Nanobody design against a cyanobacterial toxin

The target was a toxin from cyanobacteria (Cyanophyceae), and the sequence used may represent only one domain of it. The site was a helical surface beside a short strand near the N-terminus, with hydrophobic patches lying among charged, mostly acidic, side chains. The binder was a nanobody of 121 residues.

Target sequence: MQGYWLSEQAELDYREILAFTLEQWGVDQFNQYADLLENTFDRLVEMPALGSRRDDIKPGFYRYRVGQHYIFYRIAEETVQIARILHIRRNATATFFEGLRF

Starting nanobody: QVQLVESGGRLVQTGGSLRLSCAASGDTALVRAMGWFRQAPGKEREFVAAIRLRGGNTYYADSVAGRFTISRDNAKNTVALQMNSLKPEDTAIYYCAASYYVPNFRRIDYWGQGTQVTVSS

All structures and all changes in binding came from computation, and none was measured. Residues are numbered sequentially along each chain, not by an antibody scheme. Edits always refer to the nanobody, and each trial was compared with the parent sequence, the best design up to that point.

1. Leu30→Arg changed a CDR1 residue that packed against a hydrophobic patch formed by the target's Leu22, Val27 and Phe30. The variant ranked about level with the parent sequence and was not kept. Arginine still reached Leu22 and Phe30 but not Val27, so its long aliphatic stem probably stood in for much of the leucine.

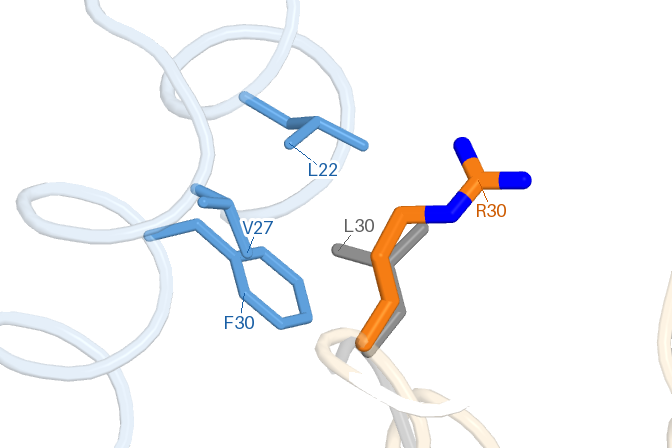
Leu30→Arg beside the target's Leu22, Val27 and Phe30, with the old side chain gray, the new one orange and target residues blue. In every panel, a dashed line is a polar contact in that particular model; only those that persist from model to model count as bonds in the text.

2. Ser99→Gly/Tyr101→Phe/Pro103→Ser altered CDR3. Ser99 had no stable contact, Tyr101 lay against the target's Tyr14 and Arg15, and Pro103 against its Tyr4, Leu6, Tyr14 and Phe41. The combination was predicted to strengthen binding and became the parent sequence. Gly99 made no lasting contact and Phe101 only grazed Arg15, while Ser103 packed against Tyr4 and hydrogen-bonded to its backbone. The nanobody's unedited Tyr100 gained the target's Arg15, Leu18 and Phe30. A more flexible loop may have let that ring settle, though no single edit could be credited.

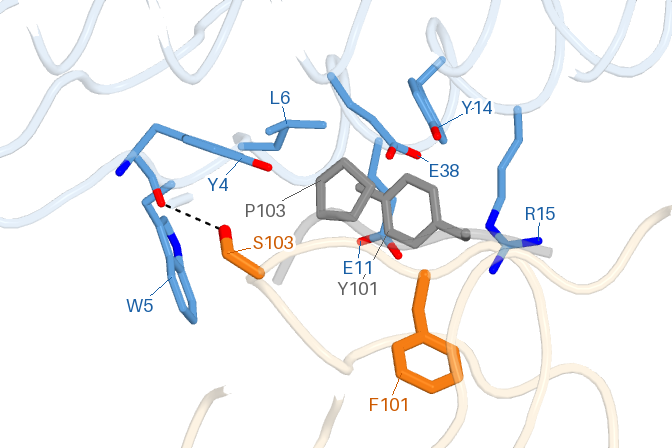
Pro103→Ser and Tyr101→Phe, with target residues including Tyr4, Leu6, Tyr14 and Arg15.

3. Tyr100→Trp/Val102→Ile/Asp109→Arg came next. Tyr100 rested on the target's Arg15, Leu18 and Phe30, Val102 touched its Leu6 and Tyr14, and Asp109 formed a salt bridge with its Arg15. Computed binding went down, and the edits were dropped. Trp100 added the target's Ala19, but Ile102 held no stable contact and Arg109 put a positive charge near Arg15. Trading attraction for repulsion was a plausible cost, as was the packing lost at position 102.

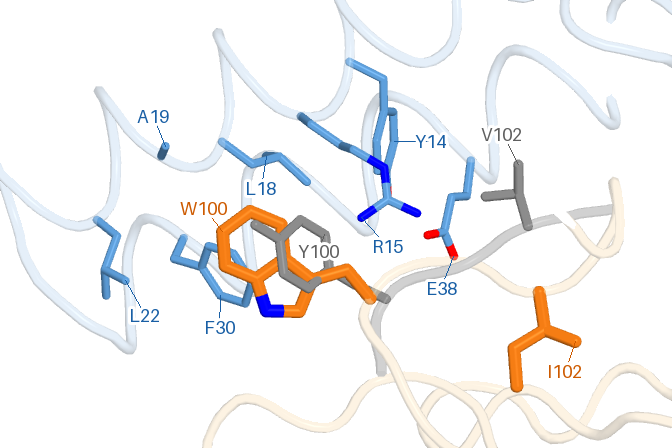
Tyr100→Trp and Val102→Ile, with target residues including Tyr14, Arg15, Leu18, Ala19 and Phe30.

4. Arg32→Gln replaced a CDR1 residue that packed against the target's Phe30 and Ala34, hydrogen-bonded to its Asn31 and formed salt bridges with its Asp35 and Glu38. The variant scored far below the parent sequence and was discarded. The complex could no longer be modelled with confidence. Shorter and uncharged, glutamine presumably could not replace a side chain that engaged both acids at once.

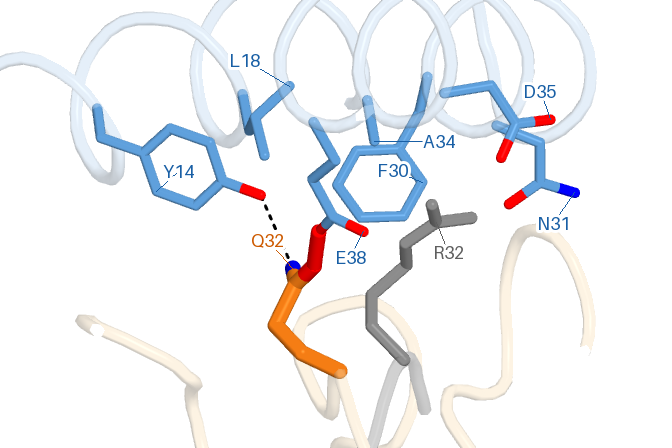
Arg32→Gln, with target residues including Phe30, Asn31, Ala34, Asp35 and Glu38.

5. Leu30→Thr/Gly55→Ser/Tyr59→Phe/Phe105→Tyr spanned all three loops. Leu30 sat on the target's hydrophobic patch, Tyr59 brushed its Tyr4, and neither Gly55 nor Phe105 had a consistent partner. This set outperformed the parent sequence in silico and replaced it. Thr30 kept Leu22 and Phe30, Phe59 packed against the target's Tyr4 and Trp5, Ser55 lightly touched its Glu38 and Asp42, and Tyr105 had no stable contact. The nanobody's Arg52 and Asn57 gained hydrogen bonds to the target's Tyr14 and Asp42, respectively. A closer fit of CDR2 may explain the gain, but the edits were not separated.

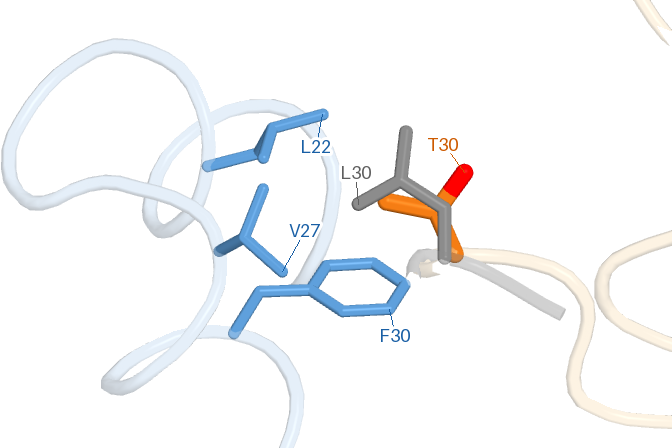
Leu30→Thr beside the target's Leu22, Val27 and Phe30.

6. Arg32→Asn/Arg54→Asn/Tyr100→Asn/Phe101→Gln put amides at four interface positions. Arg32 paired with the target's Asp35 and Glu38, and Arg54 with Asp35. Tyr100 contacted the target's Tyr14, Arg15 and Phe30, and Phe101 its Leu6, Glu11 and Tyr14. Computed binding fell sharply, and the variant was rejected. No reliable binding arrangement emerged. Two charges and two aromatic rings had gone together, although trial 4 suggested that losing Arg32 could have been enough.

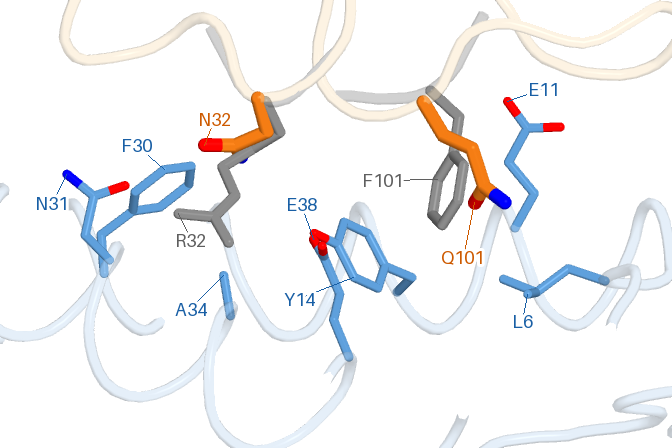
Phe101→Gln and Arg32→Asn, overlaid on the parent's pose, with target residues including Leu6, Glu11, Tyr14, Phe30 and Glu38.

7. Thr30→Ser removed one methyl group from a residue touching the target's Leu22 and Phe30. It ranked far worse, so threonine stayed. Serine made no lasting contact, and the backbone of the nanobody's neighboring Ala29 lost its hydrogen bond to the target's Asn31. Since leucine, arginine and threonine had all been tolerated, the position seemed to need enough nonpolar carbon to reach the patch and steady CDR1.

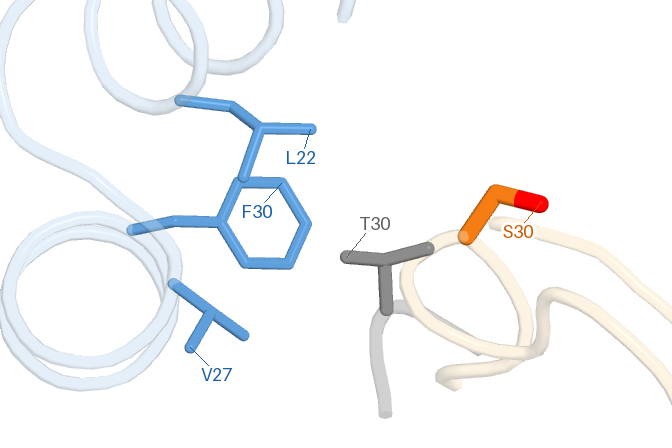
Thr30→Ser beside the target's Leu22, Val27 and Phe30.

8. Ile108→Pro changed a CDR3 residue with no stable target contact. The edit was predicted to strengthen binding and was carried forward. Proline did not engage the target either, but contacts elsewhere in the loop changed. Tyr100 gained the target's Leu18 and Ala19, and Phe101 gained a backbone hydrogen bond with its Arg15, while the nanobody's Arg107 lost the target's Glu11, Leu12 and Arg15. Proline restricts the backbone, so it probably acted indirectly by favoring a better-fitting loop shape.

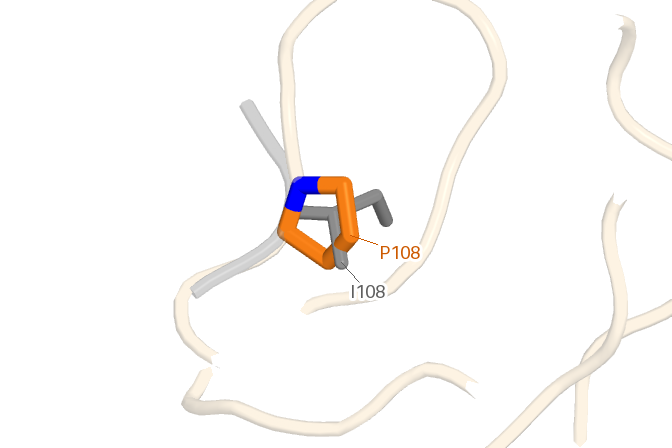
Ile108→Pro, with no target residue near enough to be drawn.

9. Arg54→Leu replaced a CDR2 residue that formed a salt bridge with the target's Asp35. The variant underperformed the parent sequence in silico by a wide margin and was set aside. Leucine lay against Asp35 but could not balance its charge. In CDR1, Ala29 lost its hydrogen bond to the target's Asn31, and Thr30 lost its Leu22 and Val27, suggesting that the salt bridge also helped seat the adjacent loop.

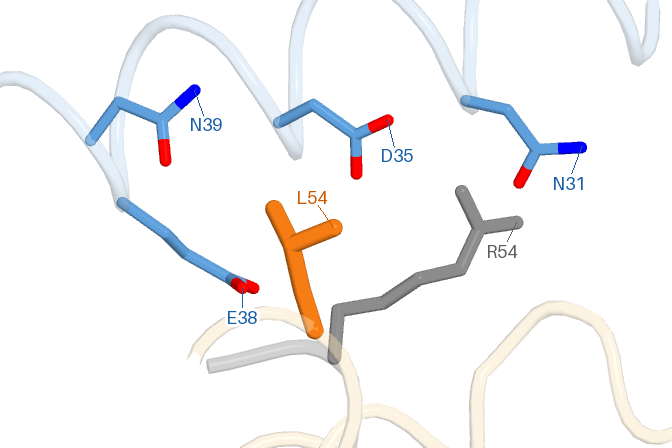
Arg54→Leu beside the target's Asn31, Asp35, Glu38 and Asn39.

10. Tyr105→Trp enlarged a residue that was well connected in the Pro108 parent. The tyrosine hydrogen-bonded to the target's Trp5 and to the backbone of its Leu6 and Arg101, and packed against its Ser7, Glu8 and Phe102. The variant scored below the parent sequence and was not adopted. Tryptophan found no stable partner, the nanobody shifted, and its Phe59 left the target's Tyr4 and Trp5. The bulkier ring, lacking a hydroxyl, probably could not reproduce tyrosine's fit.

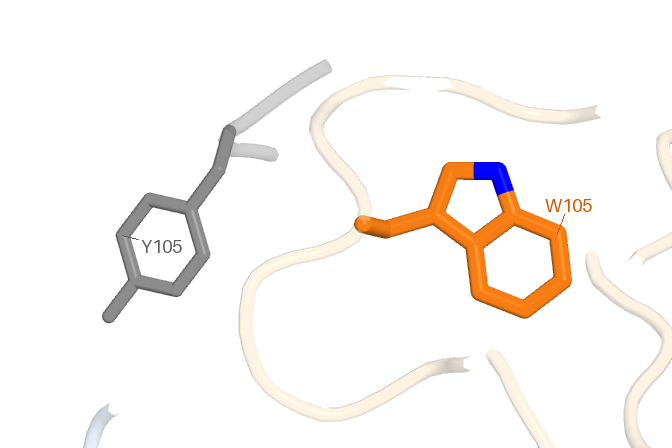
Tyr105→Trp, with the old binder overlaid on the new pose and no target residue near enough to be drawn.

11. Thr30→Ile/Phe101→Tyr/Ser103→Val altered CDR1 and CDR3. Thr30 now touched the target's Leu22, Val27 and Phe30, Phe101 packed against its Leu6, Glu11 and Tyr14, and Ser103 hydrogen-bonded to Glu11. The edits were predicted to weaken binding greatly and were dropped. Ile30 missed Val27, and Tyr101 kept the packing but lost the backbone hydrogen bond with the target's Arg15. Val103 touched its Trp5 instead of bonding to Glu11, and the nanobody's Tyr105 lost bonds to Trp5 and Leu6. Disruption of this polar network was a likely cause, though it could not be assigned to one edit.

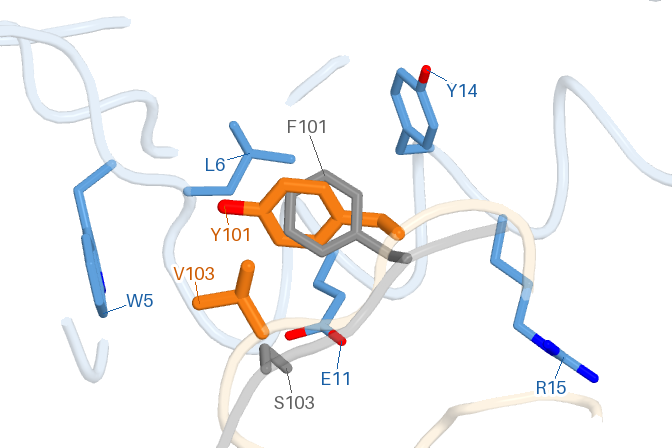
Phe101→Tyr and Ser103→Val beside the target's Trp5, Leu6, Glu11, Tyr14 and Arg15.

12. Phe59→Tyr/Tyr100→Arg/Tyr105→Phe/Arg106→Asn changed four contacting residues. Phe59 packed against the target's Tyr4 and Trp5, and Tyr100 against its Arg15, Leu18, Ala19 and Phe30. Tyr105 bonded to the target's strand, while Arg106 touched its Glu11 and Leu12 near the like charge of Arg15. The variant ranked worse and was not kept. The nanobody moved, leaving Tyr59 and Phe105 without stable contacts, Arg100 only skimming the target's Leu22 and Phe30, and Asn106 against its Trp5. The lost aromatic contacts probably outweighed any relief of charge repulsion.

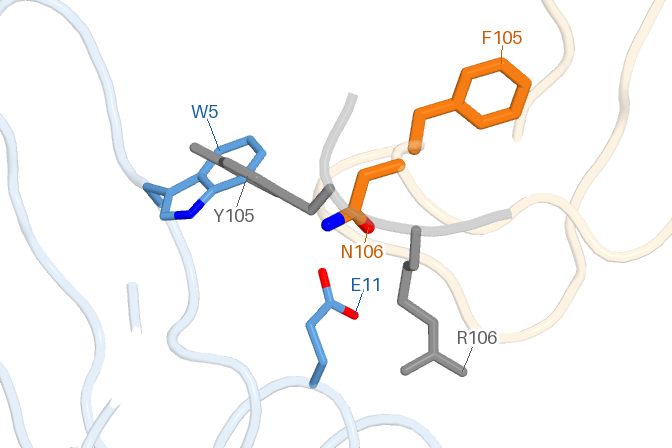
Tyr105→Phe and Arg106→Asn, with the old binder overlaid on the new pose, beside the target's Trp5 and Glu11.

13. Thr30→Ile/Arg54→Ser/Phe59→Tyr/Ser103→Pro included two returns to starting residues. Thr30 sat on the target's hydrophobic patch, Arg54 paired with its Asp35, Phe59 touched its Tyr4 and Trp5, and Ser103 bonded to its Glu11. Computed binding went down steeply, and the parent sequence stood. In a shifted pose, Ile30 kept Leu22 and Phe30, Ser54 hydrogen-bonded to the target's Glu38, Tyr59 lost contact, and Pro103 packed against Tyr4 and Leu6. As in trial 9, the missing Asp35 salt bridge may have accounted for much of the drop.

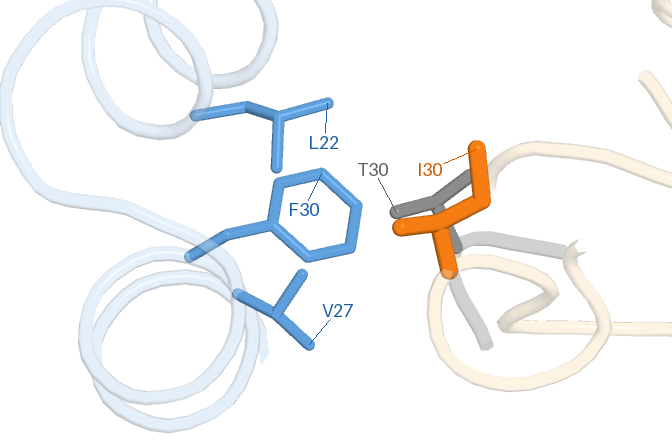
Thr30→Ile beside the target's Leu22, Val27 and Phe30.

14. Arg52→Tyr replaced a CDR2 residue that hydrogen-bonded to the target's Tyr14 and formed a salt bridge with its Glu38. The variant scored far below the parent sequence, and arginine was retained. Tyrosine made only glancing contact with Glu38, and the nanobody's Phe101 and Tyr105 also lost hydrogen bonds. A neutral ring apparently could not serve this acidic spot, and the effect seemed to spread to CDR3.

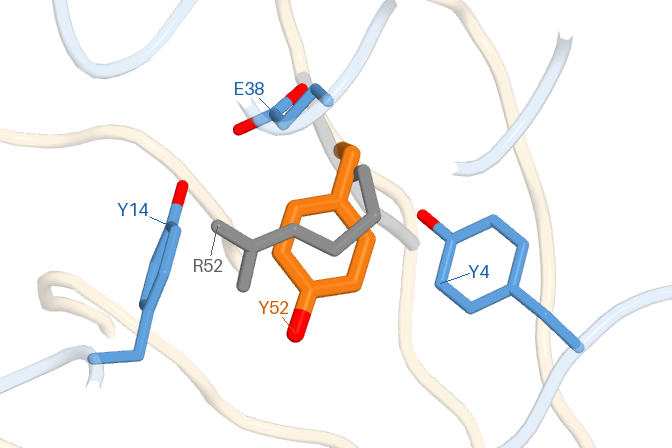
Arg52→Tyr beside the target's Tyr4, Tyr14 and Glu38.

15. Arg32→Gly/Tyr105→Val/Arg106→Asn shortened three side chains. Arg32 bridged the target's Asp35 and Glu38, Tyr105 bonded to its Trp5, Leu6 and Arg101, and Arg106 touched its Glu11 and Leu12. The set ranked far worse and was discarded. The modelled placement was too uncertain for contacts to be read. Anchors on both sides of the site had been removed, and the loss of Arg32 alone might again have sufficed.

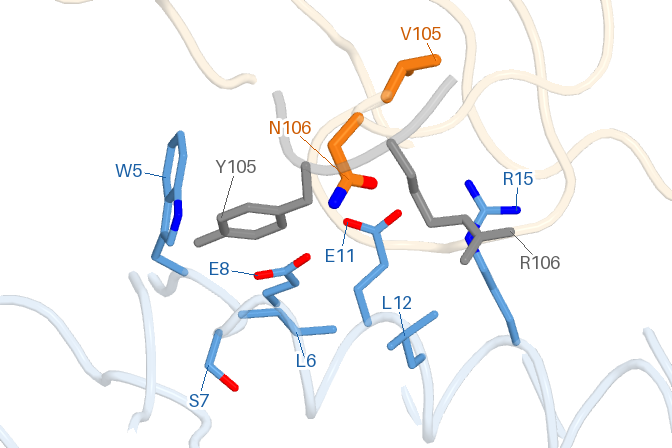
Tyr105→Val and Arg106→Asn, overlaid on the parent's pose, with target residues including Trp5, Leu6, Glu11, Leu12 and Arg15.

16. Thr30→Ile/Arg32→Lys/Phe101→Tyr made three conservative substitutions. Thr30 touched the target's hydrophobic patch, Arg32 engaged its Asn31, Asp35 and Glu38, and Phe101 lay against its Leu6, Glu11 and Tyr14. The variant heavily underperformed in silico and was rejected. No confident complex was obtained. Lysine kept the charge but lacked the broad guanidinium group that can bond to several partners, which may have mattered. The other two edits had also featured in the large drop of trial 11, so lysine could not be blamed alone.

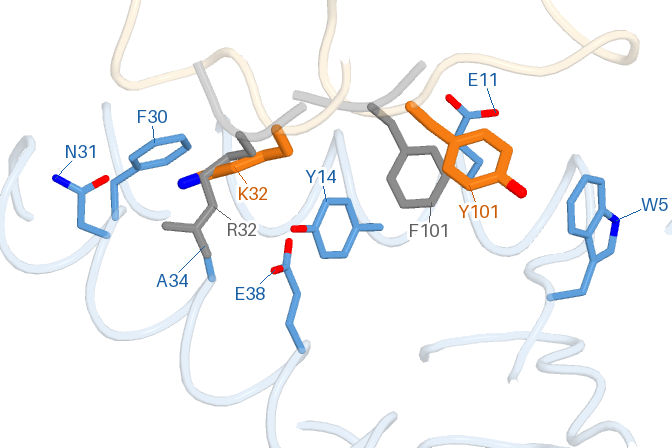
Arg32→Lys and Phe101→Tyr, with target residues including Glu11, Tyr14, Phe30, Asn31 and Glu38.

The best design was the one from trial 8, which carried Leu30→Thr/Gly55→Ser/Tyr59→Phe/Ser99→Gly/Tyr101→Phe/Pro103→Ser/Phe105→Tyr/Ile108→Pro. It ranked far better than the starting nanobody, and its interface was predicted with confidence.

Final nanobody: QVQLVESGGRLVQTGGSLRLSCAASGDTATVRAMGWFRQAPGKEREFVAAIRLRSGNTFYADSVAGRFTISRDNAKNTVALQMNSLKPEDTAIYYCAAGYFVSNYRRPDYWGQGTQVTVSS

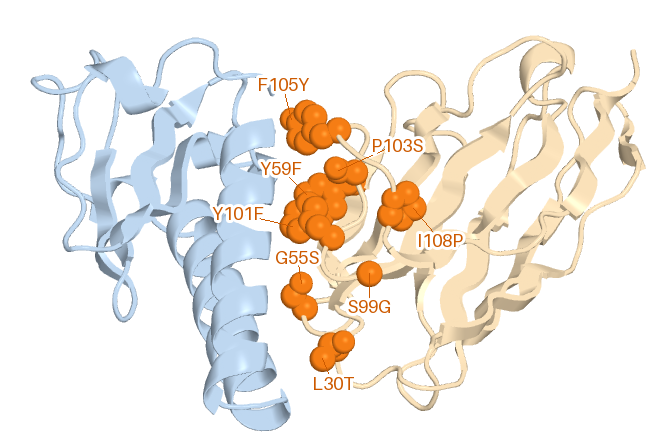
The whole final complex, with the target pale blue, the binder pale orange and the side chains that differ from the start as orange spheres.

Against this target, the predictions favored arginines at nanobody positions 32, 52 and 54, facing the target's Asp35 and Glu38. A single substitution at any of them greatly weakened computed binding. They also favored enough nonpolar bulk at position 30 to reach the target's Leu22 and Phe30, which threonine supplied and serine did not.

Aromatic residues carried much of the remaining modelled interface. Phe59 met the target's Tyr4 and Trp5, Tyr100 its Arg15, Leu18, Ala19 and Phe30, and Phe101 its Leu6, Glu11 and Tyr14, while Tyr105 hydrogen-bonded to its strand. Ser103 and Asp109 provided polar partners for the target's Glu11 and Arg15, respectively. Of these six positions, only 105 was tested alone. Proline was favored at position 108, apparently for shaping CDR3.

The predictions argued against neutralizing the three arginines, shrinking position 30 to serine or enlarging Tyr105 to tryptophan. On the weaker evidence of combined edits, they also argued against a positive charge at position 109 and the loss of the hydroxyl at position 103.